# Mutating an antibody Fv against integration host factor

The target is bacterial integration host factor: MPLPPQLTDAQRKAALEKAAKARKERAEIKSKLKMGSLSLQELLDNAPGNDIIGKMKVLAVLEALPGVGKVRARRLLEELDISESRRIRGLGAKQAKGLLEKFNA

The starting Fv, with VH and VL each numbered sequentially: VH: EVQLLESGGGLVQPGGSLRLSCAASGFTISDYRMSWVRQAPGKGLEWVSSIFVTYDLTYYADSVKGRFTISRDNSKNTLYLQMNSLRAEDTAVYYCARYDGVLSPSGKYKQVWGQGTTVTVSS VL: QAVLTQPASLSASPGASASLTCTLRSGISVGKHWIYWYQQKPGSPPQYLLRYFSDSYKQQGSGVPSRFSGSKDASANAGILLISGLQSEDEADYYCMISYQRQYVFGGGTKLTVL

Backbone model:
Amino acid sequence: MPLPPQLTDAQRKAALEKAAKARKERAEIKSKLKMGSLSLQELLDNAPGNDIIGKMKVLAVLEALPGVGKVRARRLLEELDISESRRIRGLGAKQAKGLLEKFNA
Amino acid sequence: EVQLLESGGGLVQPGGSLRLSCAASGFTISDYRMSWVRQAPGKGLEWVSSIFVTYDLTYYADSVKGRFTISRDNSKNTLYLQMNSLRAEDTAVYYCARYDGVLSPSGKYKQVWGQGTTVTVSS
Amino acid sequence: QAVLTQPASLSASPGASASLTCTLRSGISVGKHWIYWYQQKPGSPPQYLLRYFSDSYKQQGSGVPSRFSGSKDASANAGILLISGLQSEDEADYYCMISYQRQYVFGGGTKLTVL
């Protein structure tokens, strides 16, 4: 297989800008989760067709919720048999319902 | 044109059953949270049930839990409410509604409500 | 105790402002909830007006005039719907709603009379 072609300067700049925008959007989502202006239910409802939300780790989302630290977040994943590497779009219906039952929607 | 059209209401005796339908047009029903809201004659609004986008998770008001079932058939673009063990207090106009999410880029749209269908539970 | 309490009626003159309150039950902090507002005219289904969490997080419904706005009064534990420049077509029933314990809960509604 030939090596992929090198990115042009414009392509490299565009990729960096896309990554920075994605990082900013994730930070904004986490801020809303922490403040309580975005619930876990609302985040899950907006995940279809949203690549930023779908790629977020479930652990990271839980840690952003009010009153949920690293210890509680990991315990919730263990209780519901959810891998720490699990991303939002990979969350099964039973697992999602189990998480939602722990929080006010 | 985004529209919701409820049907299936009618007169039924206590303990009976009805299935309400809500036909959606102008949008794909599986893309939105859908709800049933009812209004008894001369009274205010009461949320009944919702079905959520991801996983089709369902929730119910305590007053209907165990008796009512919300569902949808995405191939028919139609929302349903199966109502069993009906009681006089279930008498109401039943509206279906499409709910916009917090992150929706189309937050300028009104929530979409149907015209309602009337259920009367009486001996 | 009701989760949301609204006054049954309110009157105001054309051109004035009306401030409709939606008081949350003790133990439920208004600062933690989106307050949704709906207008319903006789013989019609409800229509969504707006929702308010804070000045930084709010949403006006599509086609809803800017004279409708939301706010909160933390000392009263209440959401507020302000309607300025009242017009005769604003005469309607107004409902608030919150998400609480994985359910949606409506207030009892306020009949606004413009006279």

All structures and changes in binding described here are computed, not measured.

## Step 1: VH R33T + T54V + Y55N and VL Y57F

VH R33 forms a salt bridge with target D45, while VH T54 and Y55 hydrogen-bond to the target backbone at L44 and L91. VL Y57 rests against target K32 and M35. How do these mutations affect recognition?

Result: Predicted recognition suffers, so the starting design remains the current lead. No reliable pose emerges, though losing several polar anchors is a plausible cause.

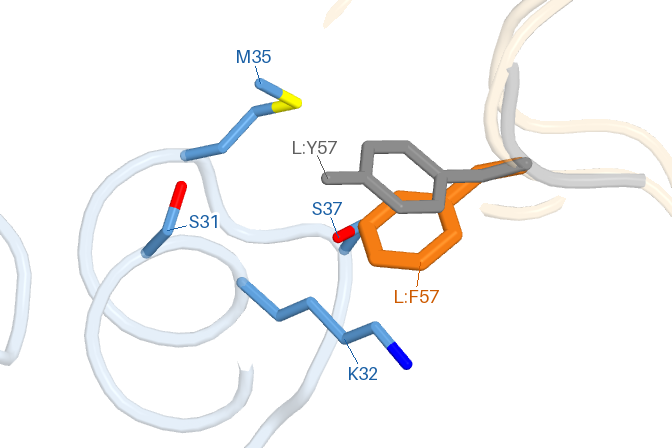
VL Y57F, overlaid on the earlier pose near target K32 and M35, with the old side chain gray, the new orange and target residues blue. Throughout, dashed lines are the polar contacts of just the one model drawn; only those that persist from model to model count as bonds in the text.

## Step 2: VL Y57E + Q101K

VL Y57 lies against target K32 and M35, and VL Q101 grazes target N104. Is this variant a poorer binder than the current lead?

Result: No, it is predicted to be far better and becomes the lead. VL E57 keeps the packing, adding a salt bridge to target K32 and a hydrogen bond to S37. VH R33 and V102 also gain bonds to target E42. VL K101 stays peripheral, so charge pairing by E57 may matter more, but neither mutation is tested alone.

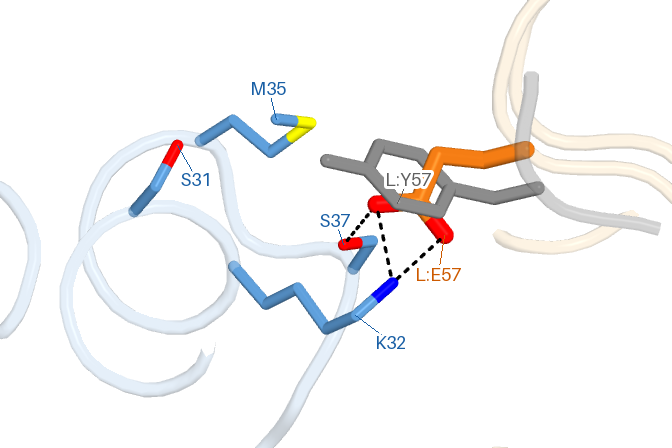
VL Y57E beside target K32, M35 and S37.

## Step 3: VH Y55F + L103D and VL E57L

VH Y55 bonds to target L91, VH L103 contacts target K32, L38 and N46, and VL E57 pairs with that same lysine. Would this variant bind less well?

Result: Yes, far less well in the prediction. The pose shifts, VH F55 and VL L57 lose the polar bonds, and VH D103 only brushes target N46. Both lost bonds and lost packing probably contribute.

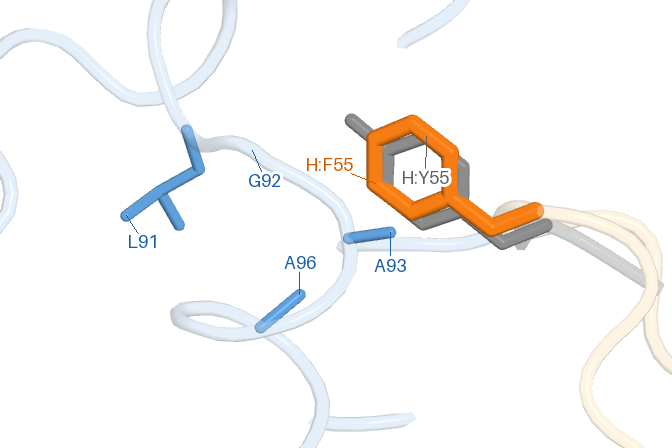
VH Y55F beside target L91, G92, A93 and A96.

## Step 4: VH V53Y + Y59L and VL F53Y + K101S

VH V53 touches target D45, and VH Y59 hydrogen-bonds to target Q41. VL F53 covers target M35 to S37, while VL K101 skims the target's C-terminus. What happens to recognition?

Result: Predicted recognition suffers greatly, with no dependable pose. The new tyrosines may crowd close contacts.

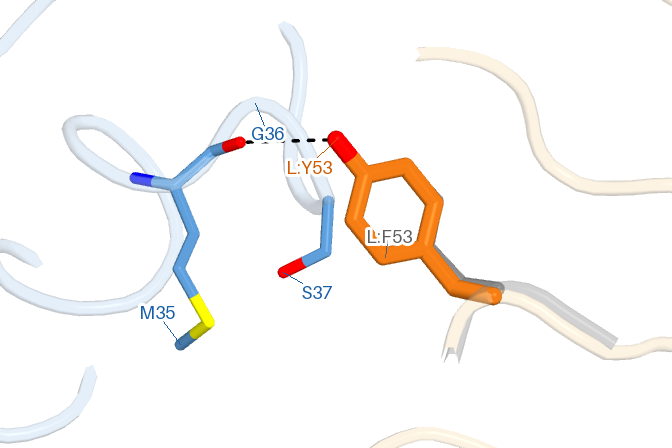
VL F53Y beside target M35, G36 and S37.

## Step 5: VH R33Y + Y55M + V102I and VL R102F

VH R33 pairs with target E42 and D45, and VH V102 also contacts that glutamate. VH Y55 and VL R102 bond to the target backbone at L91 and L100. Is this a poorer binder?

Result: Yes, it is predicted to be much poorer. Its placement is uncertain, but removing two arginines and a hydroxyl plausibly costs polar bonds.

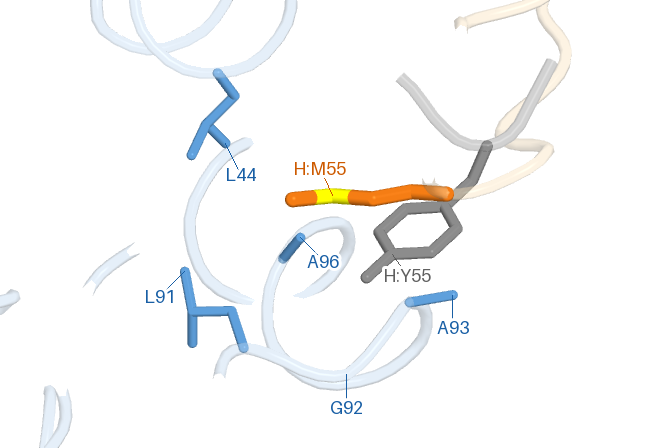
VH Y55M near target L44, L91 and A96.

## Step 6: VH F52Y + Y55F + G101Y and VL E57L

VH F52 lies against target Q41 and D45, and VH G101 hardly reaches target E42. VH Y55 bonds to target L91, and VL E57 to target K32 and S37. Would binding weaken?

Result: Yes, modelled binding weakens sharply. VH Y52 keeps its contacts and VH Y101 gains a hydrogen bond to target D45, but bonds to target K32, S37, E42, L44 and L91 disappear, probably outweighing that gain.

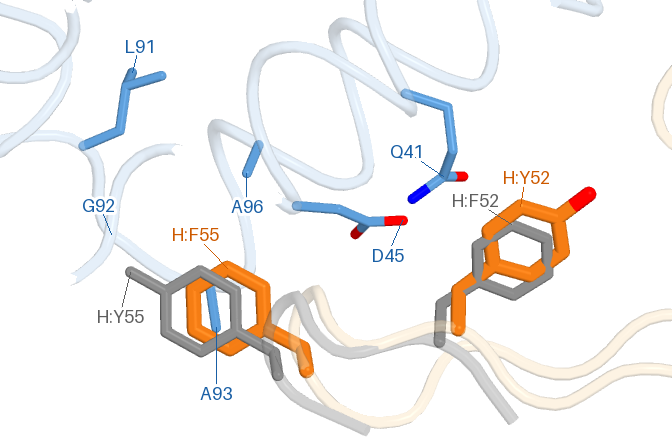
VH Y55F + F52Y near target Q41, D45, L91 and A96.

## Step 7: VH Y55H + V102K and VL F53K + K101H

VH Y55 bonds to target L91, and VH V102 to target E42. VL F53 covers the target loop at G36, and VL K101 grazes target N104. How does recognition respond?

Result: Predicted recognition falls steeply. Without a trustworthy pose, contacts cannot show which mutation is responsible.

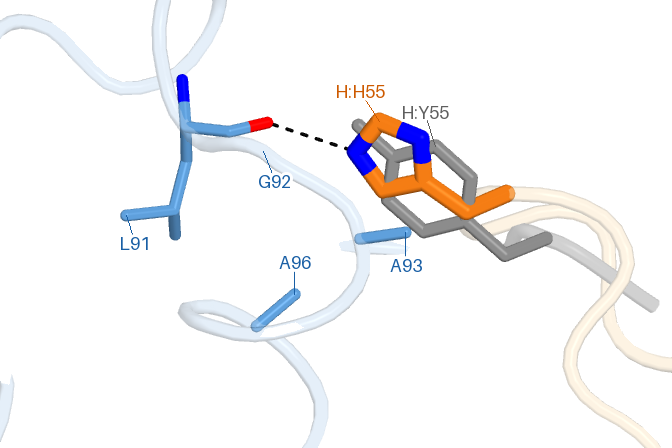
VH Y55H beside target L91, G92, A93 and A96.

## Step 8: VL F53P + R102N

VL F53 spans target M35 to S37. VL R102 bonds to the target backbone at L100 and leans on N104. Is this variant a poorer binder?

Result: Yes, far poorer by computation, and its pose is unresolved. Proline probably cannot replace the broad aromatic face against the target loop, although the asparagine could also contribute.

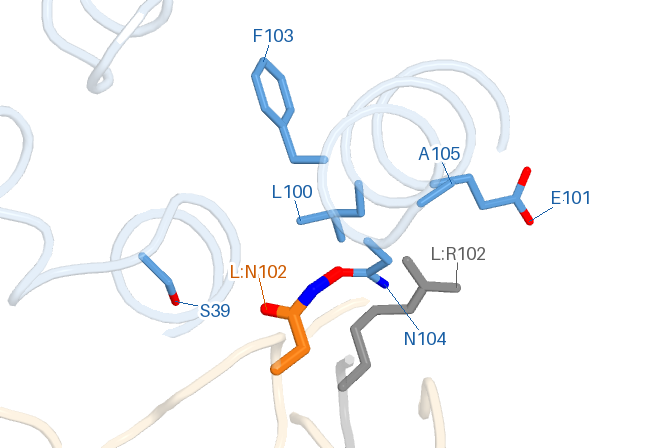
VL R102N near target L100, E101 and N104.

## Step 9: VH T54K + L103S

VH T54 hydrogen-bonds to target L44 and D45, while VH L103 nestles among target K32, L38 and N46. Would this variant bind less well?

Result: Yes, it is expected to bind much less well. Neither new residue holds a steady contact, and the pose shifts. VL R51 replaces VH R33 as the partner of target E42, and VH Y55 loses its backbone bond. Removing two anchors together may let the Fv slide.

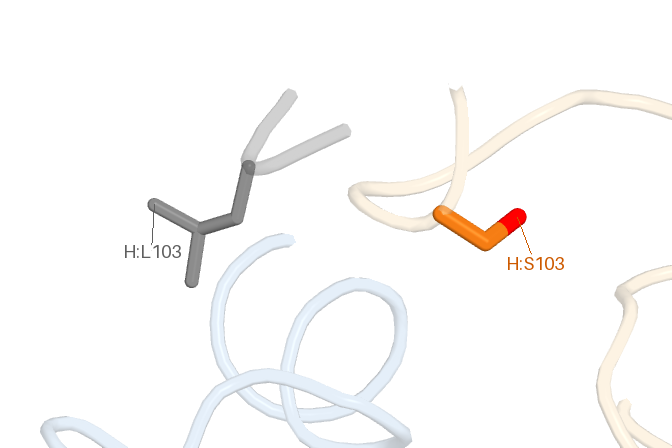
VH L103S, with the old binder overlaid on the new pose and no target residue near enough to draw.

## Step 10: VH V53Y + Y55L + V102S and VL F53Q

VH V53, Y55 and V102 contact target D45, L91 and E42 respectively, and VL F53 covers target M35 to S37. What is the effect on recognition?

Result: Predicted recognition is far worse. No convincing pose is available to explain why.

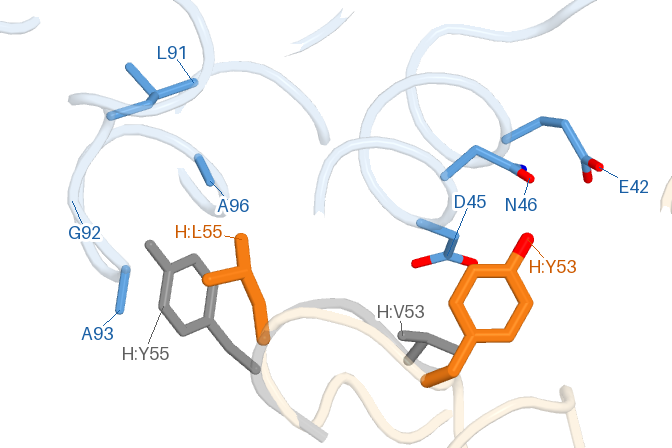
VH V53Y + Y55L, overlaid on the earlier pose near target D45, L91 and A96.

## Step 11: VH Y55V + L103Y and VL W34Y

VH Y55 and VL W34 bond to the target backbone at L91 and S37, and VH L103 sits against target L38. Is this a poorer binder?

Result: Yes, much poorer in the model. VH Y103 gains hydrogen bonds to target E25 and N46, but the L91 and S37 backbone bonds vanish, as do bonds to target E42. The new contacts apparently cannot compensate.

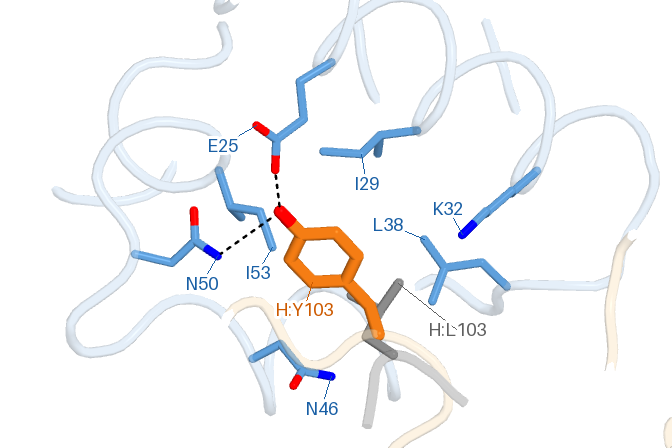
VH L103Y among target E25, I29, N46 and I53.

## Step 12: VH Y55N + L103P

VH Y55 bonds to target L91 and covers G92, A93 and A96. VH L103 meets target K32, L38 and N46. Would replacing both weaken binding?

Result: Yes, predicted binding weakens. VH N55 bonds to the target backbone at A93 instead, while VH P103 makes no lasting contact. Salt bridges to target K32 and E42 also go, suggesting that the disturbance spreads.

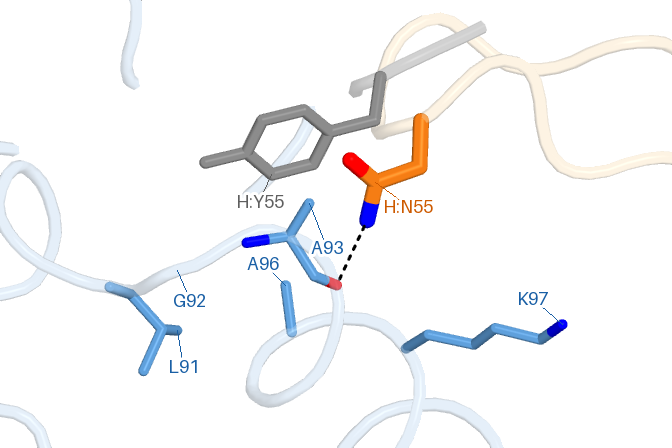
VH Y55N beside target L91, A93 and A96.

## Step 13: VH G101K + K110N and VL R102L

VH G101 grazes target E42, and VH K110 has no stable target contact. VL R102 bonds to the target backbone at L100 and touches N104. How does recognition change?

Result: Predicted recognition improves, making this the current lead. VL L102 fits against target Q41, L100 and N104, whereas VH K101 only brushes target N46 and VH N110 stays unengaged. VH V53 and L103 gain backbone bonds to target D45 and N46. These and the leucine's packing may outweigh lost bonds to target E42, though no mutation is isolated.

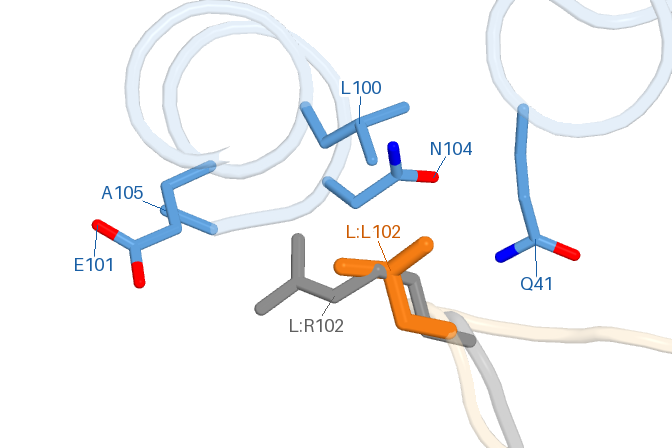
VL R102L beside target Q41, L100 and N104.

## Step 14: VH F52K + L103H

VH F52 now rests on target Q41, and VH L103 on target L38 and N46. Is this variant a poorer binder?

Result: No, it is predicted to be about equivalent, and the lead is unchanged. VH K52 still touches target Q41, and VH H103 hydrogen-bonds to target E25 and K32. Lost salt bridges to target D45 and K32 may cancel the gain.

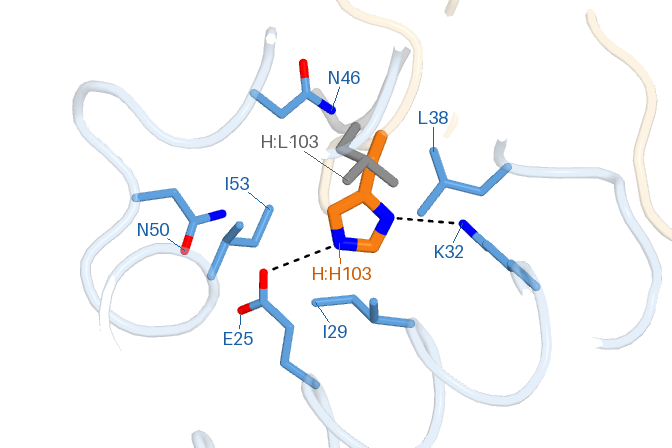
VH L103H among target E25, I29, K32 and N46.

## Step 15: VH R33S + F52A + T54P + Y55H

VH R33 bonds to target Q41 and D45, and VH F52 touches that glutamine. VH T54 bonds to target L44 and D45, and VH Y55 to target L91. Would this variant bind less well?

Result: No, it is predicted to bind better and takes the lead. VH S33 hydrogen-bonds to target D45, which now forms a salt bridge with VH K101. VH A52 loses contact, VH P54 sits against target L44 and P48, and VH H55 preserves the L91 bond. The smaller side chains may together let the lysine reach its partner.

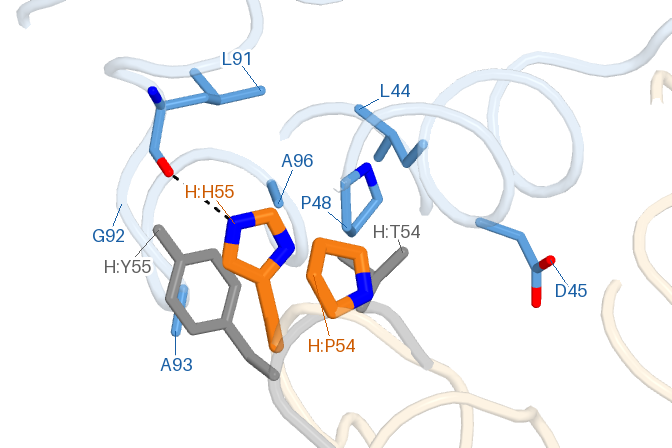
VH Y55H + T54P near target L44, P48, L91 and A96.

## What the predictions favor

The best design carries VH R33S + F52A + T54P + Y55H + G101K + K110N and VL Y57E + Q101K + R102L, and is predicted to bind far better than the start.

Its sequence: VH: EVQLLESGGGLVQPGGSLRLSCAASGFTISDYSMSWVRQAPGKGLEWVSSIAVPHDLTYYADSVKGRFTISRDNSKNTLYLQMNSLRAEDTAVYYCARYDKVLSPSGKYNQVWGQGTTVTVSS VL: QAVLTQPASLSASPGASASLTCTLRSGISVGKHWIYWYQQKPGSPPQYLLRYFSDSEKQQGSGVPSRFSGSKDASANAGILLISGLQSEDEADYYCMISYKLQYVFGGGTKLTVL

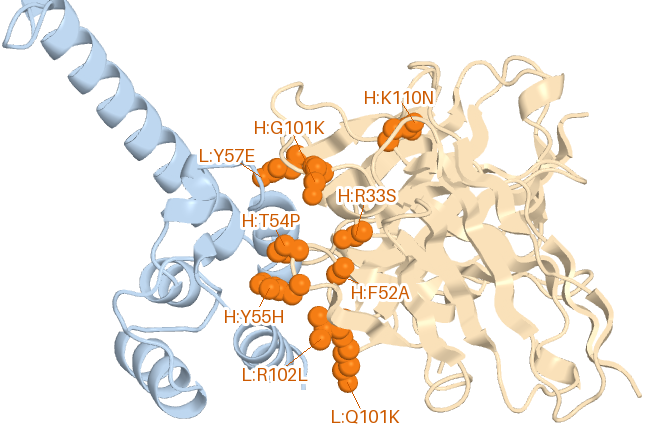
The final complex, with the target pale blue, the binder pale orange and side chains that differ from the start as orange spheres.

The predictions favor complementary charges: VL E57 against target K32, VH K101 against target D45, and framework residue VL R51 against target E42. They also favor ring-borne hydrogen-bond donors facing exposed target backbone, with tyrosine or histidine at VH 55 for L91 and tryptophan at VL 34 for S37. VH S33 and Y59 add hydroxyl bonds to target D45 and Q41.

Nonpolar packing surrounds these bonds, from VH V53, P54, L57, V102 and L103 and from VL F53 and L102. Variants fare poorly when they remove the donor at VH 55, put leucine at VL 57, replace VL F53, enlarge VH V53 to tyrosine or shorten VH L103. Because the mutations always come in groups, these are inferred cautions about each position.